# Fitting a helical minibinder to the basic surface of an Rrf2 regulator

Arginine and lysine pose a double problem for a binder: their charged tips need polar partners or water, while their long stems offer nonpolar surface to pack against. This site, on an Rrf2 family transcriptional regulator from Gammaproteobacteria, mixes such residues with exposed hydrophobic side chains. Every structure and binding outcome here is a computational prediction, and none comes from an assay.

Target sequence: MKTDNKLSSILHVILHLAEHNQAMTSDTLALYLKTNPVVIRRMMAGLRQAGLVVSVKGHGGGWTMAKPLAAISLQDVYQALGSPRLFAQGYRQDAPQCLIEQAVNASLDSAFAEAERQLLQKFNEVNLSDIAADFELRRQQHLLRLENPVATAPQNKEG

Starting binder sequence: HMSLEEKKRIYEELSKLYNKLDDAYLDLDDEVEEEPPSEDREAKKRRMKRLQEMADIVFAYLEYLMEEIKEEEAAQ

Structure prediction before any mutation:
């Protein structure tokens, strides 16, 4: 499963929604993410069910954030994706007959479960406001470079 | 076998169907949120589950068509 691509896409959607004071349609969000509007609508269904976005009814409707970014953790977004497997191991045994193999599989299952628990705990410690603040710092530095091209880029070899 | 243009036409029609299913789900969800517990409310929840299941099936076909359209456009 392409969990990393979906998580990144959803975070982009949330950041765009949080930047706007107005509801954004699935068509508009699809343009920003260069994807089909029905894919965005599918993402919004998951986010709505998780209480992260709301649908604005009516003809000029769309999507808005249901809560401030400071109240949303990365784990909340992960759960809105349906809690995909973080460690999707490809080992499939029909029926492990060897007692050594059974013991190894049990130990690996335990280690992966603990690692996943720790990662999800870290996800719970990351708020989307932290991500938005980092994005805003990067955007401000970029804009300063555009306003002062001679001062910041005397090297004409950059392109 | 279907042509690229027929696949795109079907994609558009299934997208409209998906939107109608999702809209119906949202309308029932709003009603359920406002209502006290009752058998009518539980019937609405069961209908919402069926709408979700149909929407899931329709979206699986949309994903299939999206992959096919991408592959055919990249080959040309």
């Amino acid at each position: 499963m392409k969990t990393d691509n979906k998580l990144s896409s959803i975070l982009h959607v949330i950041l765009h929604l949080a930047e706007h004071n107005q509801a954004m349609t699935s068509d508009t969000l699809a343009l920003y993410l260069k994807t089909n509007p029905v894919v965005i609508r599918r993402m919004m269904a998951g986010l709505r069910q998780a209480g992260l976005v709301v649908s604005v009814k009516g003809h000029g409707g769309g999507w808005t954030m249901a809560k401030p970014l400071a109240a949303i953790s990365l784990q909340d977004v992960y759960q809105a994706l349906g809690s995909p497997r973080l460690f999707a191991q490809g080992y499939r045994q029909d029926a492990p007959q060897c007692l050594i193999e059974q013991a190894v599989n049990a130990s690996l299952d335990s280690a992966f479960a603990e690692a996943e628990r720790q990662l999800l705990q870290k996800f719970n410690e990351v708020n989307l406001s932290d991500i938005a603040a980092d994005f805003e710092l990067r955007r401000q530095q970029h804009l300063l470079r555009l306003e002062n091209p001679v001062a910041t880029a005397p090297q004409n070899k950059e392109g | 076998h279907m042509s690229l243009e027929e696949k795109k036409r079907i994609y558009e029609e299934l997208s409209k169907l998906y939107n109608k299913l999702d809209d119906a789900y949202l309308d029932l969800d709003d009603e359920v949120e406002e209502e006290p517990p009752s058998e009518d409310r539980e019937a609405k929840k069961r209908r919402m589950k069926r709408l979700q299941e149909m929407a899931d099936i329709v979206f699986a076909y949309l994903e299939y068509l999206m992959e096919e359209i991408k592959e055919e456009e990249a080959a040309q």

The target presents V38, V39, R41, R42 and R48 on helices, S55 and W63 on strands, and N36 and K57 on loops. The 76-residue binder meets them with two helices. Each mutant is compared with the parent sequence, the best design up to that point.

## L26F

L26F is expected to make little difference to binding. In the binder's first helix, L26 only grazes the target's R48 and S55, whereas phenylalanine lies against A45, R48 and Q49. Binder D27 and D30 also gain salt bridges to target K57 and R48, respectively. The added contacts do not explain the level result, and the parent sequence stays.

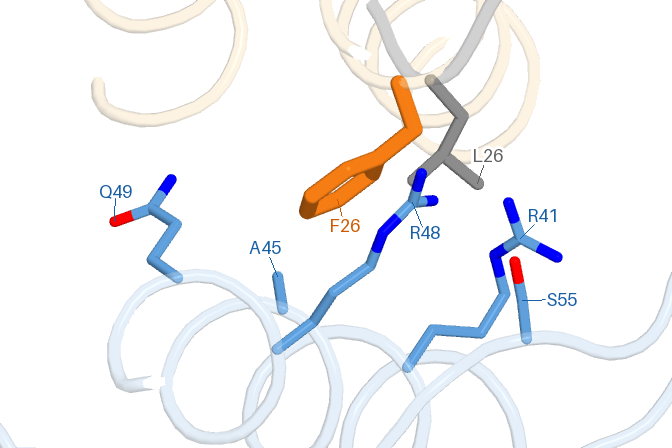
L26F near target A45, R48, Q49 and S55, with the old side chain in gray, the new one in orange and target residues in blue. Each close-up shows one of several predicted models, with close polar atoms joined by dashes; only those that persist from model to model count as bonds in the text.

## Y18E/D56Y

Together, Y18E and D56Y are expected to hurt. In the parent sequence, Y18 on the first helix rests against target V38 and R41, and D56 on the second pairs with target R42. The mutant cannot be placed reliably on the target. Losing either the aromatic surface or the charge pair could be responsible, and neither edit is kept.

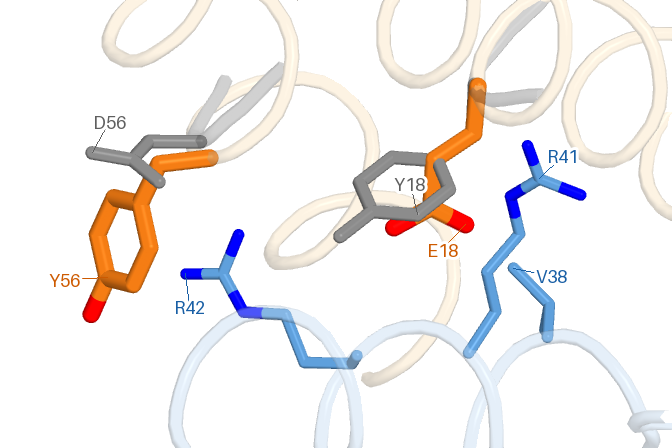
Y18E/D56Y laid onto the earlier design's pose, beside target V38, R41 and R42.

## N19A/A55L

N19A/A55L is expected to help, and becomes the parent sequence. Alanine at binder position 19 touches target R41 as asparagine did, while position 55, in the second helix, remains at the fringe of target R42. The new feature is a hydrogen bond from binder Y18 to R42. Both edits favor helix formation and may steady the interface, but their contributions cannot be separated.

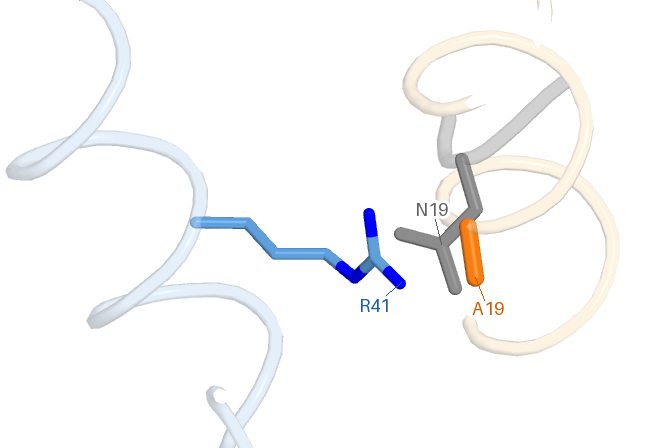
The N19A edit beside target R41.

## Y18N/D23N

The pair Y18N/D23N is expected to hurt badly and is set aside. Binder Y18 had covered target V38 and R41 and hydrogen-bonded to R42, while D23, further along the same helix, formed a salt bridge with R41. Asparagine offers neither the ring's breadth nor the acid's charge, which may be why no dependable complex emerges.

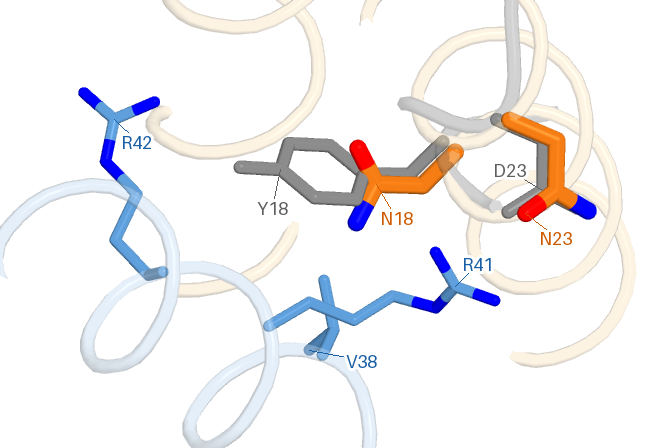
Y18N/D23N laid onto the earlier design's pose, near target V38, R41 and R42.

## Q52E/F59Q

With Q52E/F59Q, both in the second helix, the edits are expected to hurt severely, so the parent sequence stands. Binder Q52 only skirts target R42, but F59 sits against both V38 and R42. The mutant's placement is uncertain. Replacing a ring with a polar amide beside a valine is the likelier cause, although the glutamate may contribute.

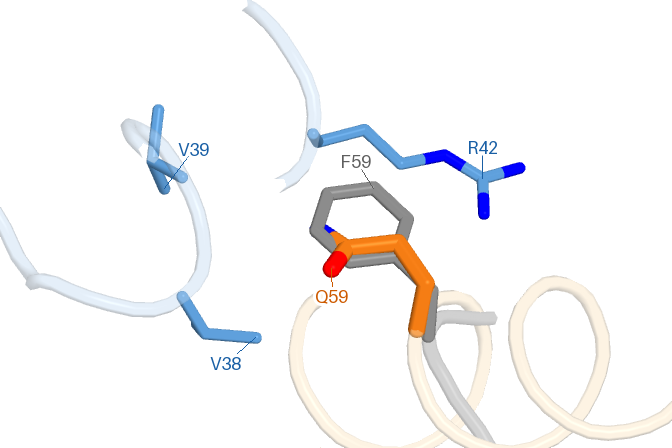
F59Q laid onto the earlier design's pose, with target V38, V39 and R42.

## D23E

On its own, D23E is expected to hurt greatly, and it is dropped. The binder's aspartate forms a salt bridge with target R41, and with glutamate there is no trustworthy arrangement of the chains. Because the charge is unchanged, the result suggests that reach and geometry matter: one extra methylene may put the carboxylate out of position.

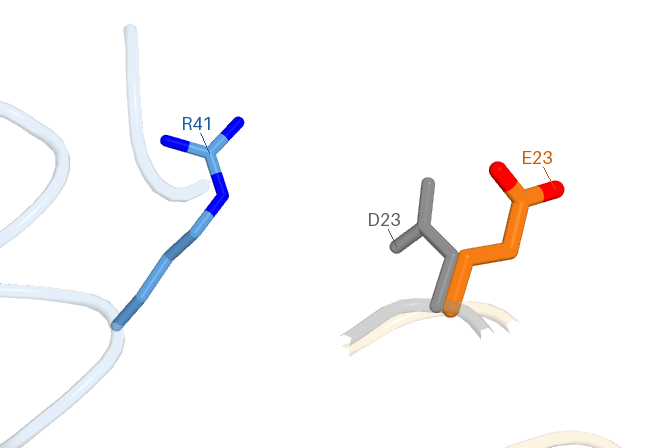
D23E beside target R41.

## L26I

The edit L26I is expected to help and is carried forward. In the current parent sequence, binder L26 contacts target R48 and W63. Isoleucine keeps both and adds S55. The two side chains are isomers, so shape is the probable advantage: branching nearer the backbone seems to suit this patch, where phenylalanine's extra bulk brings no gain.

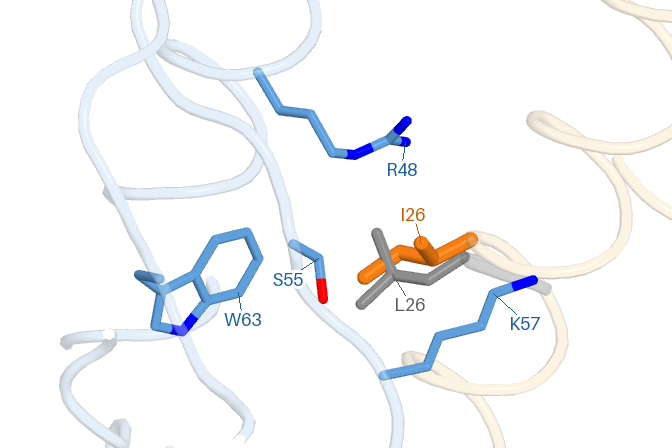
L26I among target R48, S55, K57 and W63.

## D22Y

D22Y is expected to hurt binding sharply, and the aspartate stays. Binder D22, in the first helix, both lies against target R41 and pairs with its charge. Tyrosine removes that charge and demands much more room. Either effect could explain why the mutant has no well-defined position on the target.

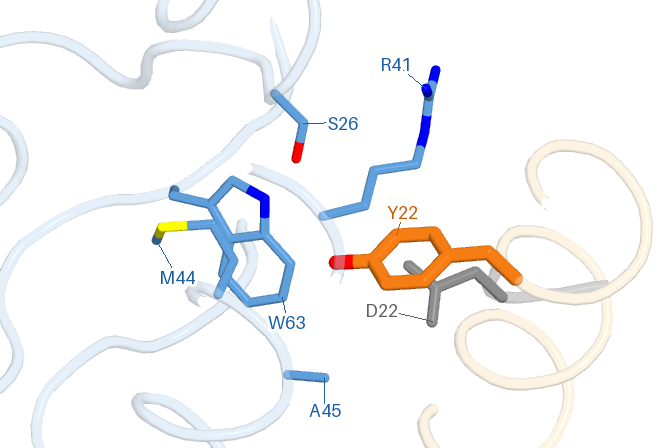
D22Y with target R41, M44, A45 and W63.

## D23T/Q52K

Combining D23T with Q52K is expected to hurt a great deal, and neither edit is retained. Threonine at binder position 23 gives up the salt bridge and hardly reaches target R41, and neighboring D22 loses its packing against that arginine. Lysine at binder position 52 brings a positive charge close to target R42. Lost attraction and added repulsion plausibly act together.

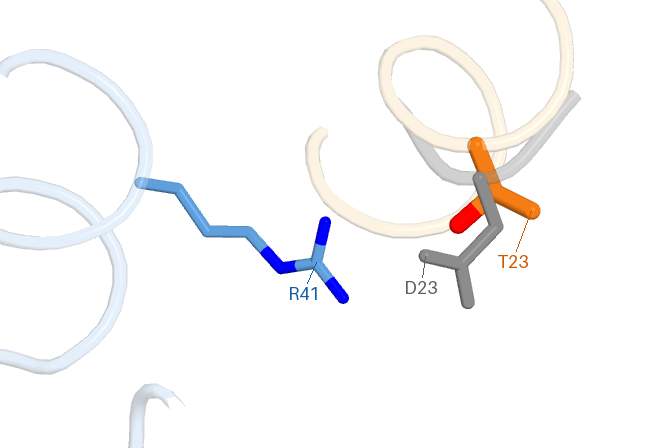
The D23T edit next to target R41.

## Y11L/L62V

Y11L/L62V is expected to help, making this mutant the parent sequence. In the first helix, binder Y11 had leaned on and hydrogen-bonded to target N36. Leucine largely withdraws, and binder S15 now makes a hydrogen bond to N36. In the second helix, V62 maintains leucine's contact with target V38. Smaller side chains may let this end settle more comfortably, though neither edit can be credited alone.

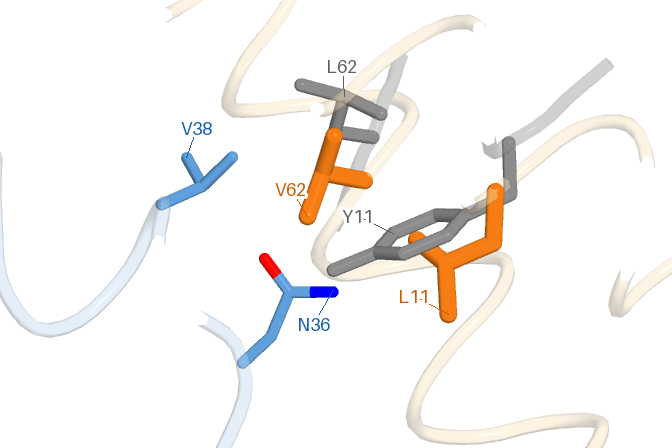
Y11L/L62V around target N36 and V38.

## D23W/I26Y

Two aromatic edits, D23W and I26Y, are expected to hurt and are not kept. Binder W23 trades the salt bridge with target R41 for contact with G60. Binder Y26 still meets target R48 and W63 but misses S55. Binder D27 also loses its salt bridge to target K57, which D30 now touches. The added surface apparently fails to repay the lost charge pairs.

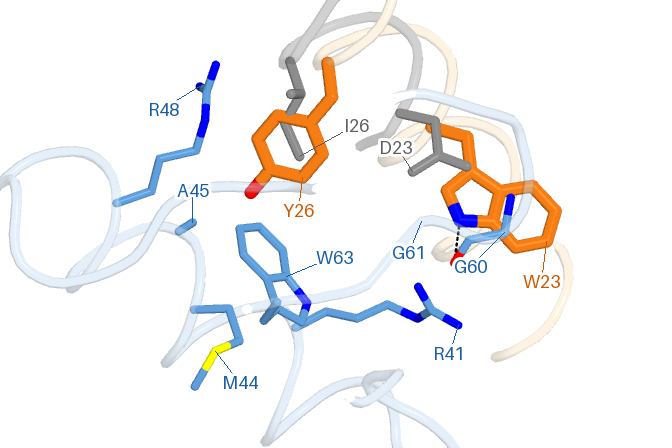
D23W/I26Y with target R41, R48, G60 and W63.

## A19V/F59I

The A19V/F59I edits are expected to hurt, leaving the parent sequence in place. Binder V19 still touches target R41, and I59 still touches V38 and R42. The losses lie elsewhere: binder Y18 and D56 give up their hydrogen bond and salt bridge to R42, and I26 leaves target S55. One or both branched side chains may shift how the helices sit.

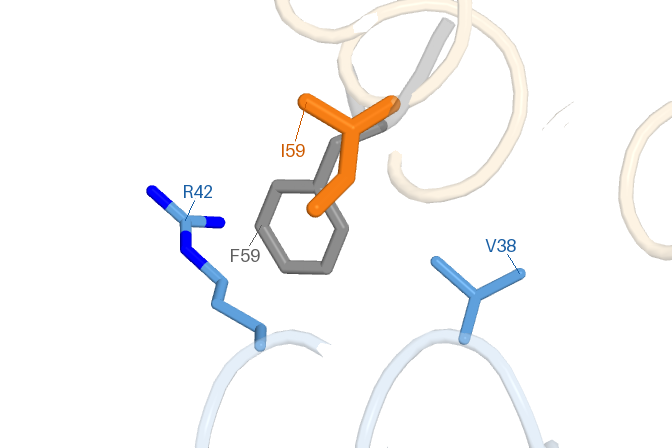
The F59I edit beside target V38 and R42.

## E72D

E72D is expected to leave binding about the same and is not adopted. Near the end of the binder's second helix, neither acid makes lasting contact with the target, so side-chain length probably matters little here.

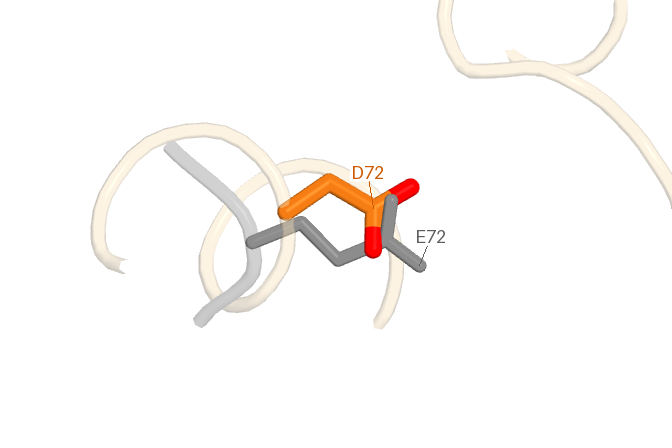
E72D, with no target residue close enough to be drawn.

## E68K

Reversing a charge with E68K is expected to be roughly neutral, and glutamate stays. This position in the binder's second helix has no persistent target partner with either residue. It seems too remote for the site's positive charge to penalize a lysine.

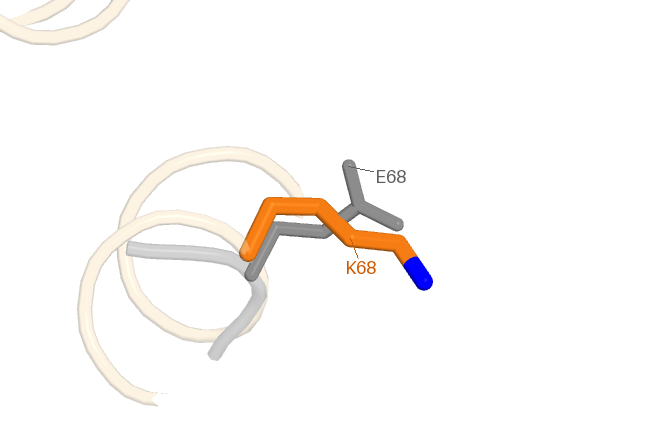
E68K, with no target residue near enough to show.

## Y18R/D30E

Y18R/D30E is expected to hurt heavily and is discarded. In the parent sequence, binder Y18 spans target V38, R41 and R42, hydrogen-bonding to R42, while D30 pairs with target R48. The mutant yields no credible docking arrangement. An arginine among arginines is a likely source of repulsion, but lengthening the acid may also cost something.

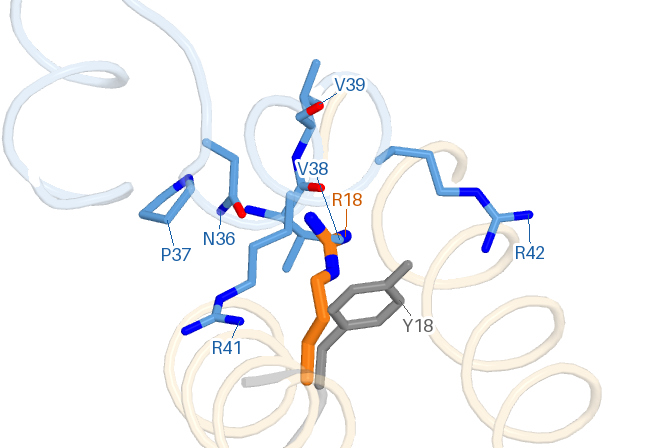
Y18R laid onto the earlier design's pose, near target V38, R41 and R42.

## Y61T

No appreciable change in binding is expected from Y61T, so tyrosine remains. Although position 61 adjoins V62 in the binder's second helix, neither tyrosine nor threonine engages the target consistently, which fits the neutral result.

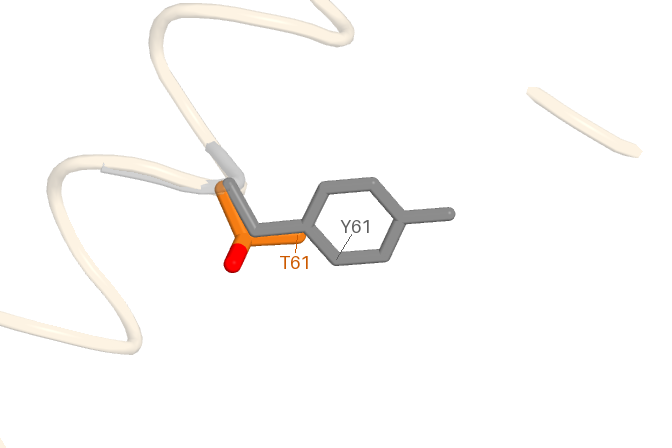
Y61T, with no target residue within drawing range.

## The resulting design

The best design carries Y11L/N19A/L26I/A55L/L62V. It is predicted to bind far better than the starting sequence, with a confidently modelled interface.

Final binder sequence: HMSLEEKKRILEELSKLYAKLDDAYIDLDDEVEEEPPSEDREAKKRRMKRLQEMLDIVFAYVEYLMEEIKEEEAAQ

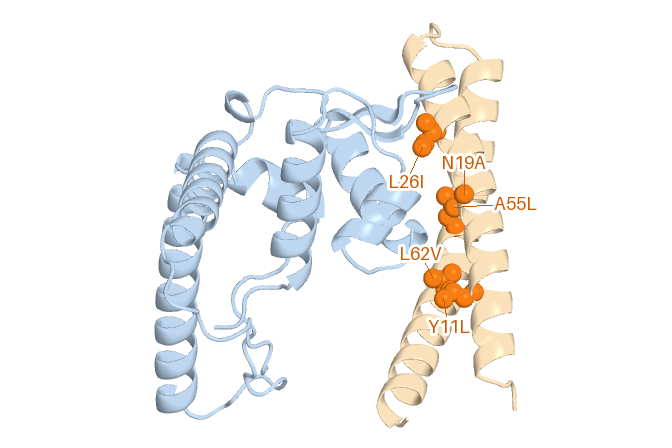
The whole final complex, with the target in pale blue, the binder in pale orange and side chains that differ from the start as orange spheres.

## What this target wants

The predictions favor short acids placed precisely against the target's basic residues. Binder D22 and D23 at target R41 have the strongest support, since a single edit at either is expected to hurt greatly. The modelled network continues with binder D56 at target R42, D27 at K57, and D29 and D30 at R48.

They also favor aromatic rings at binder positions 18 and 59, covering target V38 and R42, although both were edited only alongside other positions. Isoleucine suits binder position 26, against target R48, S55 and W63. Small residues complete the fit: binder A19 by target R41, V62 on V38, and S15 hydrogen-bonding to N36. Binder M66 covers target N36 and V39.

The predictions argue against lengthening or neutralizing binder D23, putting a bulky neutral residue at 22, replacing the rings at 18 and 59, or bringing positive charge near the target's arginines. Binder positions 61, 68 and 72 tolerate the edits tried but show no expected gain.